A phenylalanine projected from a β-strand of the target, small ribosomal subunit protein uS5 from the Patescibacteria group, offering its ring to both a helix and a strand of an 83-residue minibinder. All structures and outcomes described here were computed, so they are plausible predictions that no measurement has checked.

Target sequence: MVDLARVTRVMAGGKRMKFRACIVIGDRKGSVGFGIAKGLDVSAAITKATNRAKKKMIKIKQKNETIPFEIRVKFKAAKVMLKPAPRGTGVKAGGAVRIILELSGIQNVVAKILGASNKINNVQATMLALERLTNFHK

Starting binder: PSELMRLFLEMTIKGLKKMQEEGATVEVLKDPDFGSIENGKLVFAVKAEIDGLEYYIVVLPVVPGFTEEDAEEFIEELYEEIN

Here is the predicted structure of the unmutated complex.
Amino acid sequence: MVDLARVTRVMAGGKRMKFRACIVIGDRKGSVGFGIAKGLDVSAAITKATNRAKKKMIKIKQKNETIPFEIRVKFKAAKVMLKPAPRGTGVKAGGAVRIILELSGIQNVVAKILGASNKINNVQATMLALERLTNFHK
Amino acid sequence: PSELMRLFLEMTIKGLKKMQEEGATVEVLKDPDFGSIENGKLVFAVKAEIDGLEYYIVVLPVVPGFTEEDAEEFIEELYEEIN
């Protein structure tokens, strides 16, 4: 077992051990949200990020069981492309992008990571793309 | 494994087990894309389900200083302890 007291003293320029939680929540029925927060422990970071995600839930509108149009987005060095796909395709995506699309409940979609592989930036790029899909017609 | 890695591992296990005790279904992901080092910081991912709402959670310590060997040990031990 690691000596927590010793490690804490080394890091204690004011109790600076922190976690960052990046959270996507979804109901698999078209609702998905994103939040990011820091906390002094994993539970605190998750709780704060969850509350932020719940405040920013979006509802994805599908057409013919897929997204309504192709979109490309950039967030920092991350670039993500989402394409409509025919019924039967399922979710074809890699890494974190796949998980987000599955949580959102999109039935058929193809996605590709075109830029940097940073996981948190790719999550944010994917959420930005979904947000723009819901708001484009406005 | 480094003393820093073991500290964060212990804190992470405690936090995730608390979520399980509060009724969450929790799964640590071993996908190679999620057990990595980015700028000396460990990145890992967890899926959870609470009351019909599914969570994808990416966690990293704010403090750098982890190696790829640290990441492999961290993820494997976290997986075994939680799953």
């Amino acid at each position: 077992m690691v000596d927590l007291a010793r490690v804490t003293r080394v890091m204690a320029g004011g109790k600076r051990m922190k976690f960052r939680a990046c959270i996507v929540i979804g109901d698999r029925k078209g609702s998905v949200g994103f939040g990011i927060a820091k906390g002094l422990d994993v539970s605190a970071a998750i709780t704060k990020a969850t509350n932020r995600a719940k405040k920013k839930m979006i509802k994805i509108k599908q057409k013919n069981e897929t997204i309504p149009f192709e979109i490309r987005v950039k967030f920092k060095a991350a670039k993500v492309m989402l394409k409509p796909a025919p019924r039967g395709t399922g979710v074809k995506a890699g890494g974190a992008v796949r998980i987000i699309l599955e949580l959102s409940g999109i039935q058929n979609v193809v996605a590709k990571i075109l830029g940097a592989s940073n996981k948190i930036n790719n999550v944010q790029a994917t959420m930005l793309a979904l947000e723009r899909l819901t708001n484009f017609h406005k | 494994p480094s003393e820093l890695m073991r500290l964060f591992l212990e804190m992470t296990i405690k936090g995730l087990k608390k979520m399980q005790e509060e009724g969450a279904t929790v799964e640590v992901l071993k996908d190679p894309d999620f057990g990595s080092i980015e700028n000396g910081k460990l990145v890992f991912a967890v899926k959870a389900e609470i009351d019909g709402l599914e969570y994808y959670i990416v966690v990293l310590p704010v403090v750098p200083g982890f190696t790829e060997e640290d990441a492999e040990e961290f993820i494997e031990e976290l997986y075994e302890e939680i799953n």

The binder's fourth strand and the loop after it paired with the target's sheet through backbone hydrogen bonds, from target Lys18 to Gly26. Its first helix lay across target Met17 and that phenylalanine, Phe19, while its second strand reached target Asn118 and Lys119. Each step made one mutation in the parent, the best binder up to that point.

In the R6E variant, the binder's predicted hold on the target was essentially unchanged. Binder Arg6, in the first helix, had rested against target Val2, whereas glutamate found no lasting partner. That contact probably contributed little, and the starting design remained the parent.

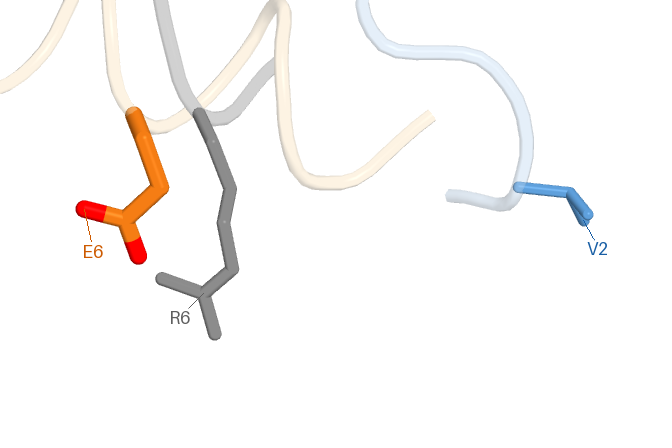
R6E beside target Val2, with the old side chain in gray, the new one in orange and target residues in blue. Here and below, any dashes link polar atoms that lie close in one sampled model; the description keeps to bonds found in a majority of the models.

For L7E, the predicted call was no real difference. Binder Leu7 had nestled against target Leu4 and Met17, while glutamate only grazed target Val10, Met11 and Met17. Binder Tyr56 also lost touch with target Val24. Charging a tightly buried position is usually costly, so this one was probably partly exposed. The mutation was not kept.

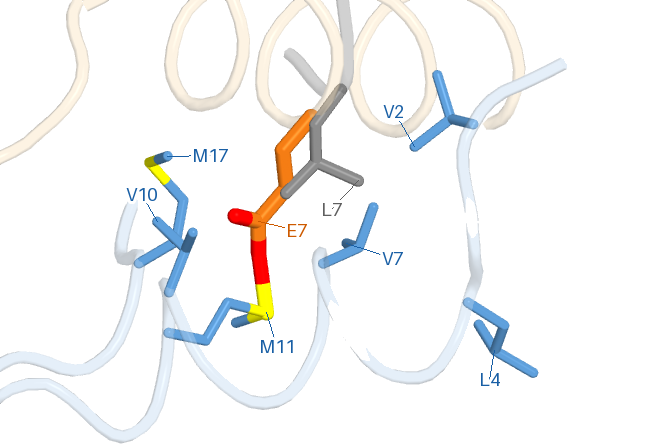
L7E with target Val2, Leu4, Val7, Val10, Met11 and Met17.

The E54D mutation spared predicted affinity. Although shorter by one methylene, aspartate preserved what binder Glu54 had done in the fourth strand: a backbone hydrogen bond with target Gly26, a salt bridge with Arg28 and contact with Leu103. Binder Tyr56 again left target Val24 at no evident cost. The parent stayed the same.

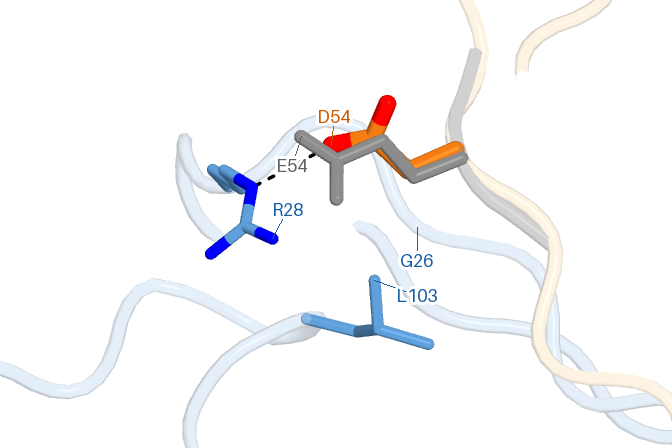
E54D with target Gly26, Arg28 and Leu103.

With E3K, the modelled grip on the target was about the same. Reversing this charge in the first helix removed the salt bridge from binder Glu3 to target Arg6, and lysine settled on nothing. The contact of binder Tyr56 with target Val24 went too. Exposed salt bridges compete with water, which may explain the indifference. Glu3 was retained.

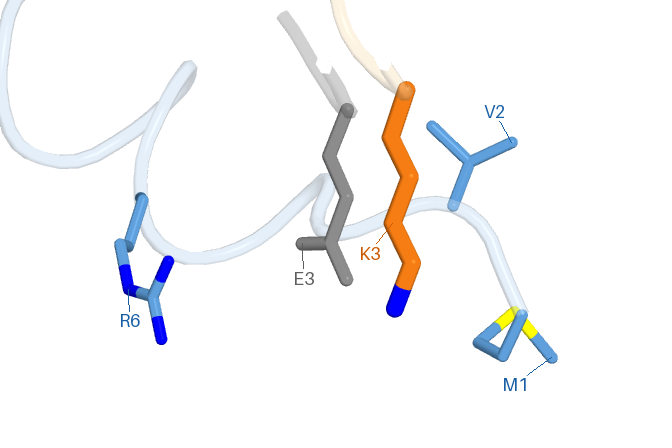
E3K with target Met1, Val2 and Arg6.

For F8A, the prediction came out better. Binder Phe8 had leaned from the first helix onto target Phe19, whereas alanine met Met17. Although binder Tyr56 lost target Val24, binder Pro61 and Val63 now reached target Met17, and binder Val62 reached target Arg20. Removing the ring probably let the end of the fourth strand and its loop settle closer. F8A became the parent.

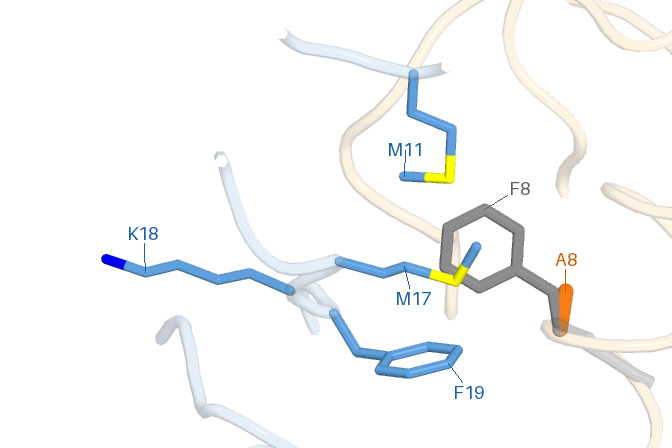
F8A with target Met11, Met17, Lys18 and Phe19.

The L7R mutation compromised predicted affinity. Arginine kept leucine's contact with target Met17 but not with target Leu4. Elsewhere, binder Leu4 left target Met11, binder Val58 left target Ile120, and binder Glu38 lost its hydrogen bond to target Asn118. Since glutamate had been tolerated here, arginine's length or positive charge was a likelier cause than the absence of leucine. The mutation was dropped.

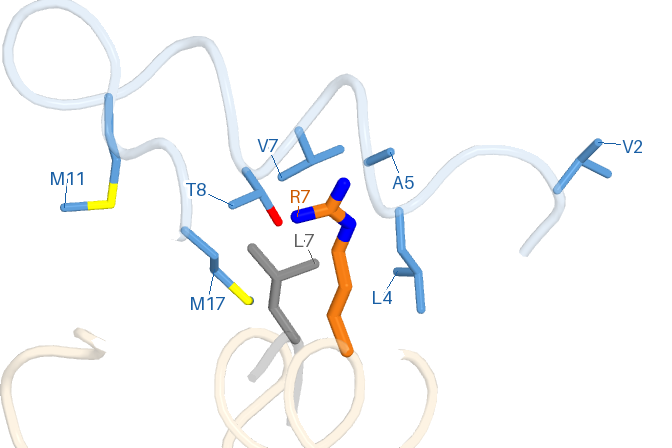
L7R with nearby target residues, including Leu4, Met11 and Met17.

In the V59I variant, the binder's predicted hold was far stronger. Binder Val59, in the fourth strand, had sat against target Phe19, while isoleucine only brushed target Phe19, Arg20, Val42 and Ile46. Binder Leu4 and Thr12 lost target Met11 and Val42, respectively. The extra carbon may have filled space better, but the contacts did not explain so large a gain. F8A/V59I became the parent.

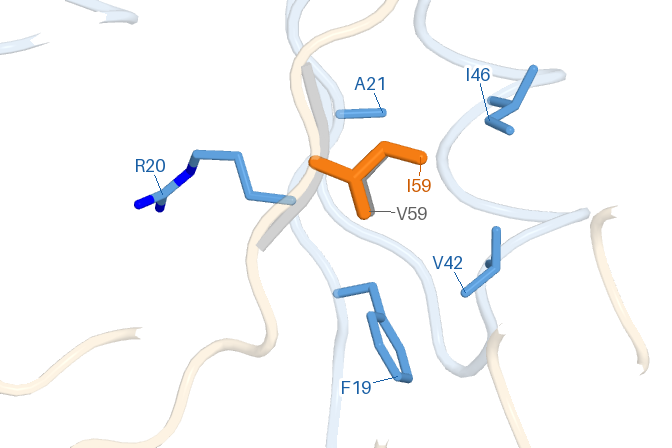
V59I with target Phe19, Arg20, Ala21, Val42 and Ile46.

For V62W, the computed verdict was far worse. Binder Val62, in the loop after the fourth strand, had fitted against target Lys18, Phe19 and Arg20. Tryptophan held only Lys18, backbone hydrogen bond included. Binder Leu4 and Pro61 both came off target Met17, and new helix contacts with target Met11 and Val42 did not compensate. The indole was probably too bulky, and valine stayed.

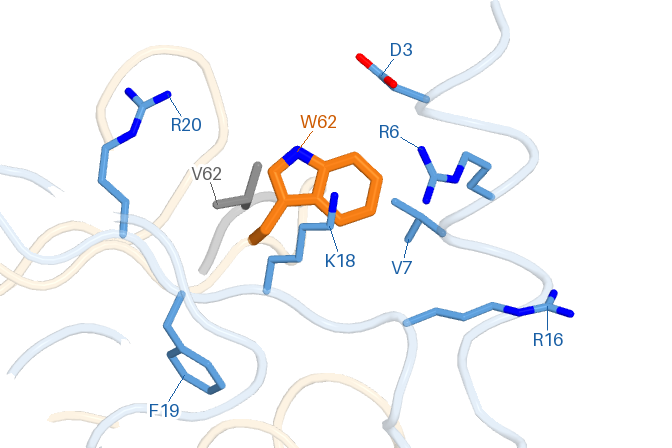
V62W with nearby target residues, including Lys18, Phe19 and Arg20.

The Y55K mutation severely reduced predicted affinity. Binder Tyr55, in the fourth strand, had spanned target Ile25 in the sheet and Thr50 in a helix, but lysine reached only Ile25. Binder Met11 and Leu53 also lost target Asp41 and Asp27, respectively. A flexible, charged chain seemed a poor substitute for a broad ring over this largely nonpolar patch, and it was rejected.

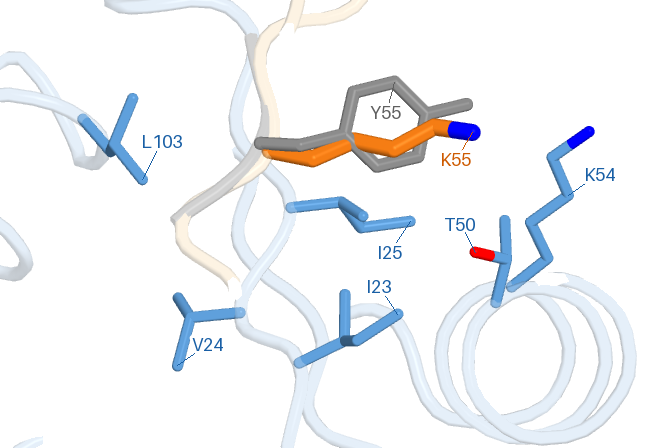
Y55K with nearby target residues, including Ile25, Thr50 and Lys54.

In the E54S variant, the expected hold on the target hardly moved. Serine kept the backbone bond to target Gly26 and the contact with Leu103, and replaced the salt bridge to Arg28 with a hydrogen bond. Binder Glu49 formed its own salt bridge with that arginine, perhaps making up for the missing charge. The parent kept Glu54.

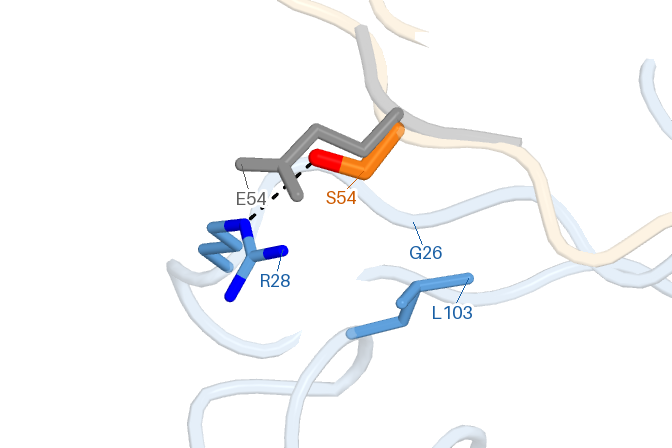
E54S with target Gly26, Arg28 and Leu103.

For L7E, now tried on F8A/V59I, the prediction was again no appreciable difference. Leucine had touched target Met17, and glutamate touched both Met17 and Gly14. Its methylenes could plausibly supply the nonpolar contact while the carboxylate stayed in water. This step left the parent as it was.

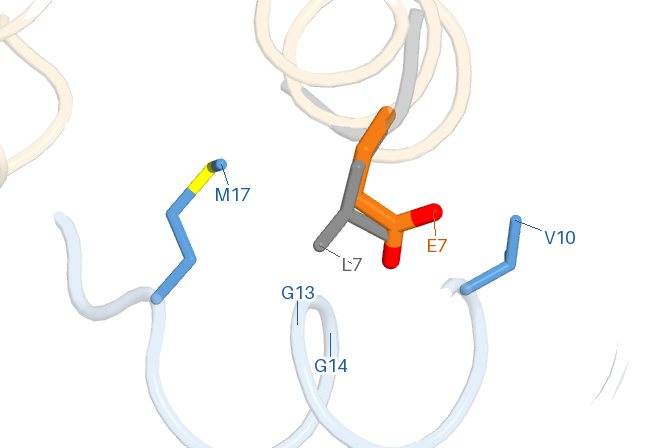
L7E with target Val10, Gly13, Gly14 and Met17.

The A8L mutation sharply lowered modelled affinity. Leucine added target Phe19 to alanine's contact with Met17, and binder Leu4 and Phe34 gained contacts too. However, binder Pro61 lost target Met17 and binder Val62 lost target Arg20, both contacts that had arrived with F8A. Bulk on the helix probably crowded that segment away again, so Ala8 stayed.

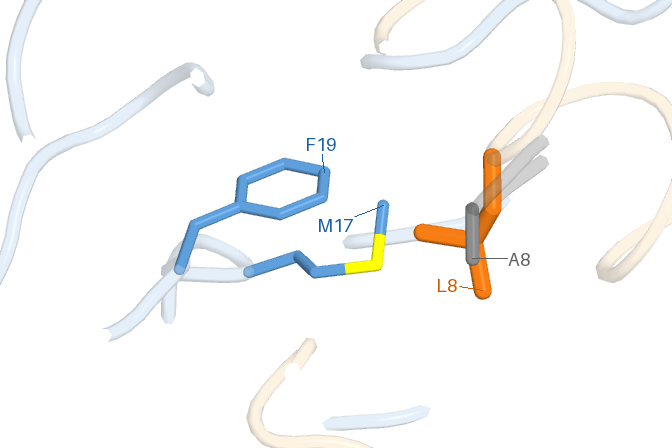
A8L with target Met17 and Phe19.

With L60I, the binder's predicted hold was much as before. This fourth-strand position kept its backbone hydrogen bond with target Arg20, while the side chain exchanged contact with Arg20 for contact with target Ile120. The two isomers apparently made an even trade, and Leu60 was retained.

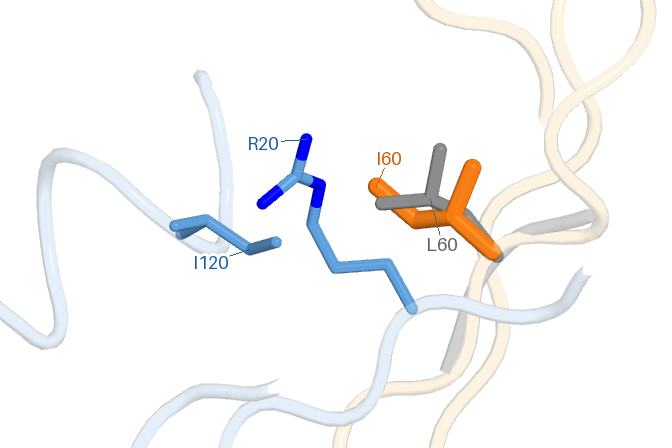
L60I with target Arg20 and Ile120.

For M11A, the predicted call was far worse. Binder Met11 had stretched from the first helix to target Phe19 and Asp41. Alanine still met Phe19 but fell short of Asp41, and binder Leu7 lost target Met17. Unlike the trimming at position 8, this one probably left a gap that nothing filled. It was discarded.

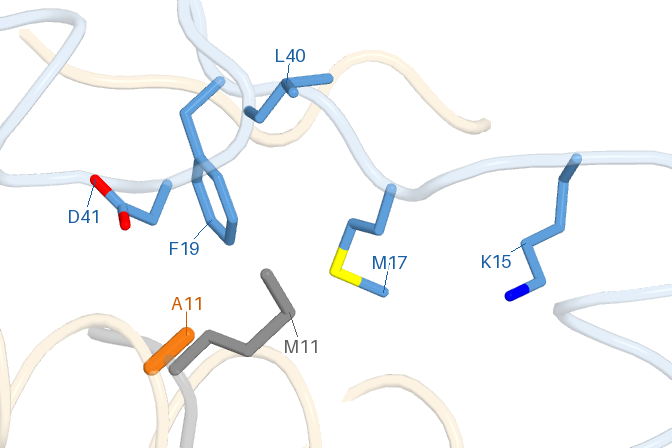
M11A with target Lys15, Met17, Phe19, Leu40 and Asp41.

The P61D mutation greatly weakened predicted affinity. Binder Pro61, ending the fourth strand, had lain against target Met17 and Phe19. Aspartate gave up both for a salt bridge with target Arg20, which also lost binder Leu60 and ended up near the like charge of binder Lys41. The ion pair apparently could not replace proline's rigid, nonpolar fit, and proline stayed.

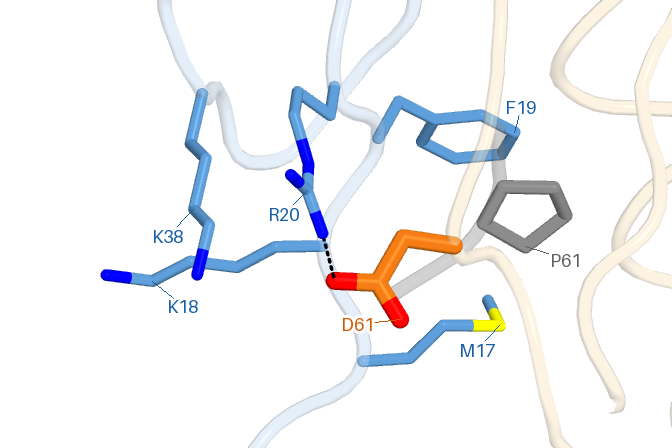
P61D with target Met17, Lys18, Phe19, Arg20 and Lys38.

In the E38L variant, the computed hold on the target was far weaker. From the second strand, binder Glu38 had lain against target Asn118 and hydrogen-bonded both to it and to the backbone of Lys119. Leucine's side chain cannot form such bonds and made no stable contact. Binder Ser36 and Val43 lost target Lys119 as well, suggesting that glutamate had anchored a wider network. The mutation was set aside.

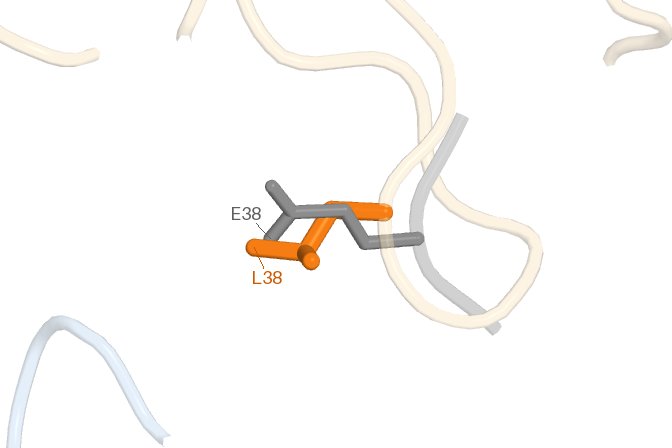
E38L, with the old binder overlaid on the new pose and no target residue near enough to draw.

For A8Y, the prediction was much worse. Like leucine, tyrosine touched target Phe19 as well as Met17, while binder Pro61 lost target Met17. Binder Glu38 and Val43 also lost their close fit against target Asn118 and Lys119, respectively. Phenylalanine, leucine and tyrosine had all fared worse than alanine here, pointing to size as the likely problem. The mutation was not adopted.

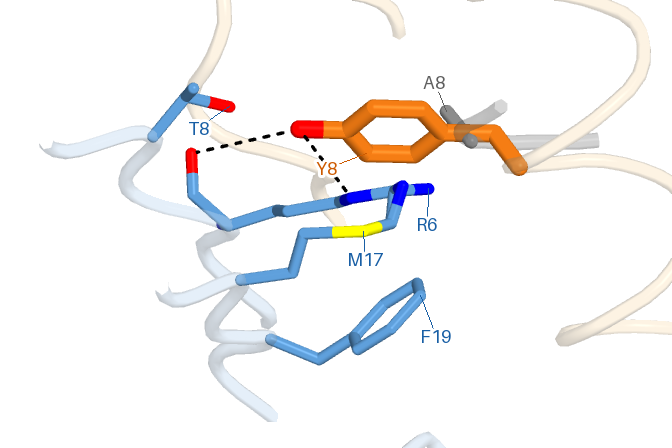
A8Y with target Arg6, Thr8, Met17 and Phe19.

The best design overall was F8A/V59I, which had a confidently modelled interface and was predicted to bind far better than the start.

Final binder: PSELMRLALEMTIKGLKKMQEEGATVEVLKDPDFGSIENGKLVFAVKAEIDGLEYYIVILPVVPGFTEEDAEEFIEELYEEIN

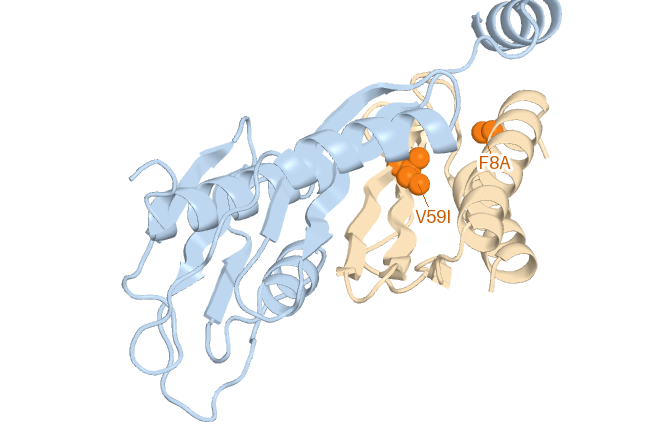
The final complex, with the target in pale blue, the binder in pale orange and the side chains changed by F8A/V59I as orange spheres.

Taken together, the predictions favored a binder that extended the target's sheet through the backbones of positions 54, 56, 58, 60 and 62, and surrounded target Met17 and Phe19 with nonpolar side chains of closely matched size. On the binder, that meant a small alanine at 8, a long methionine at 11, isoleucine rather than valine at 59, proline at 61 and a compact valine at 62. Farther along the interface, they favored the ring of binder Tyr55 over target Ile25 and Thr50, and the hydrogen-bonding carboxylate of binder Glu38 beside target Asn118 and Lys119.

Binder positions 3, 6, 54 and 60 tolerated the substitutions tried, and position 7 accepted glutamate but not arginine. The predictions weighed most heavily against adding bulk at 8 or 62, truncating 11, placing lysine at 55 or aspartate at 61, and making 38 nonpolar.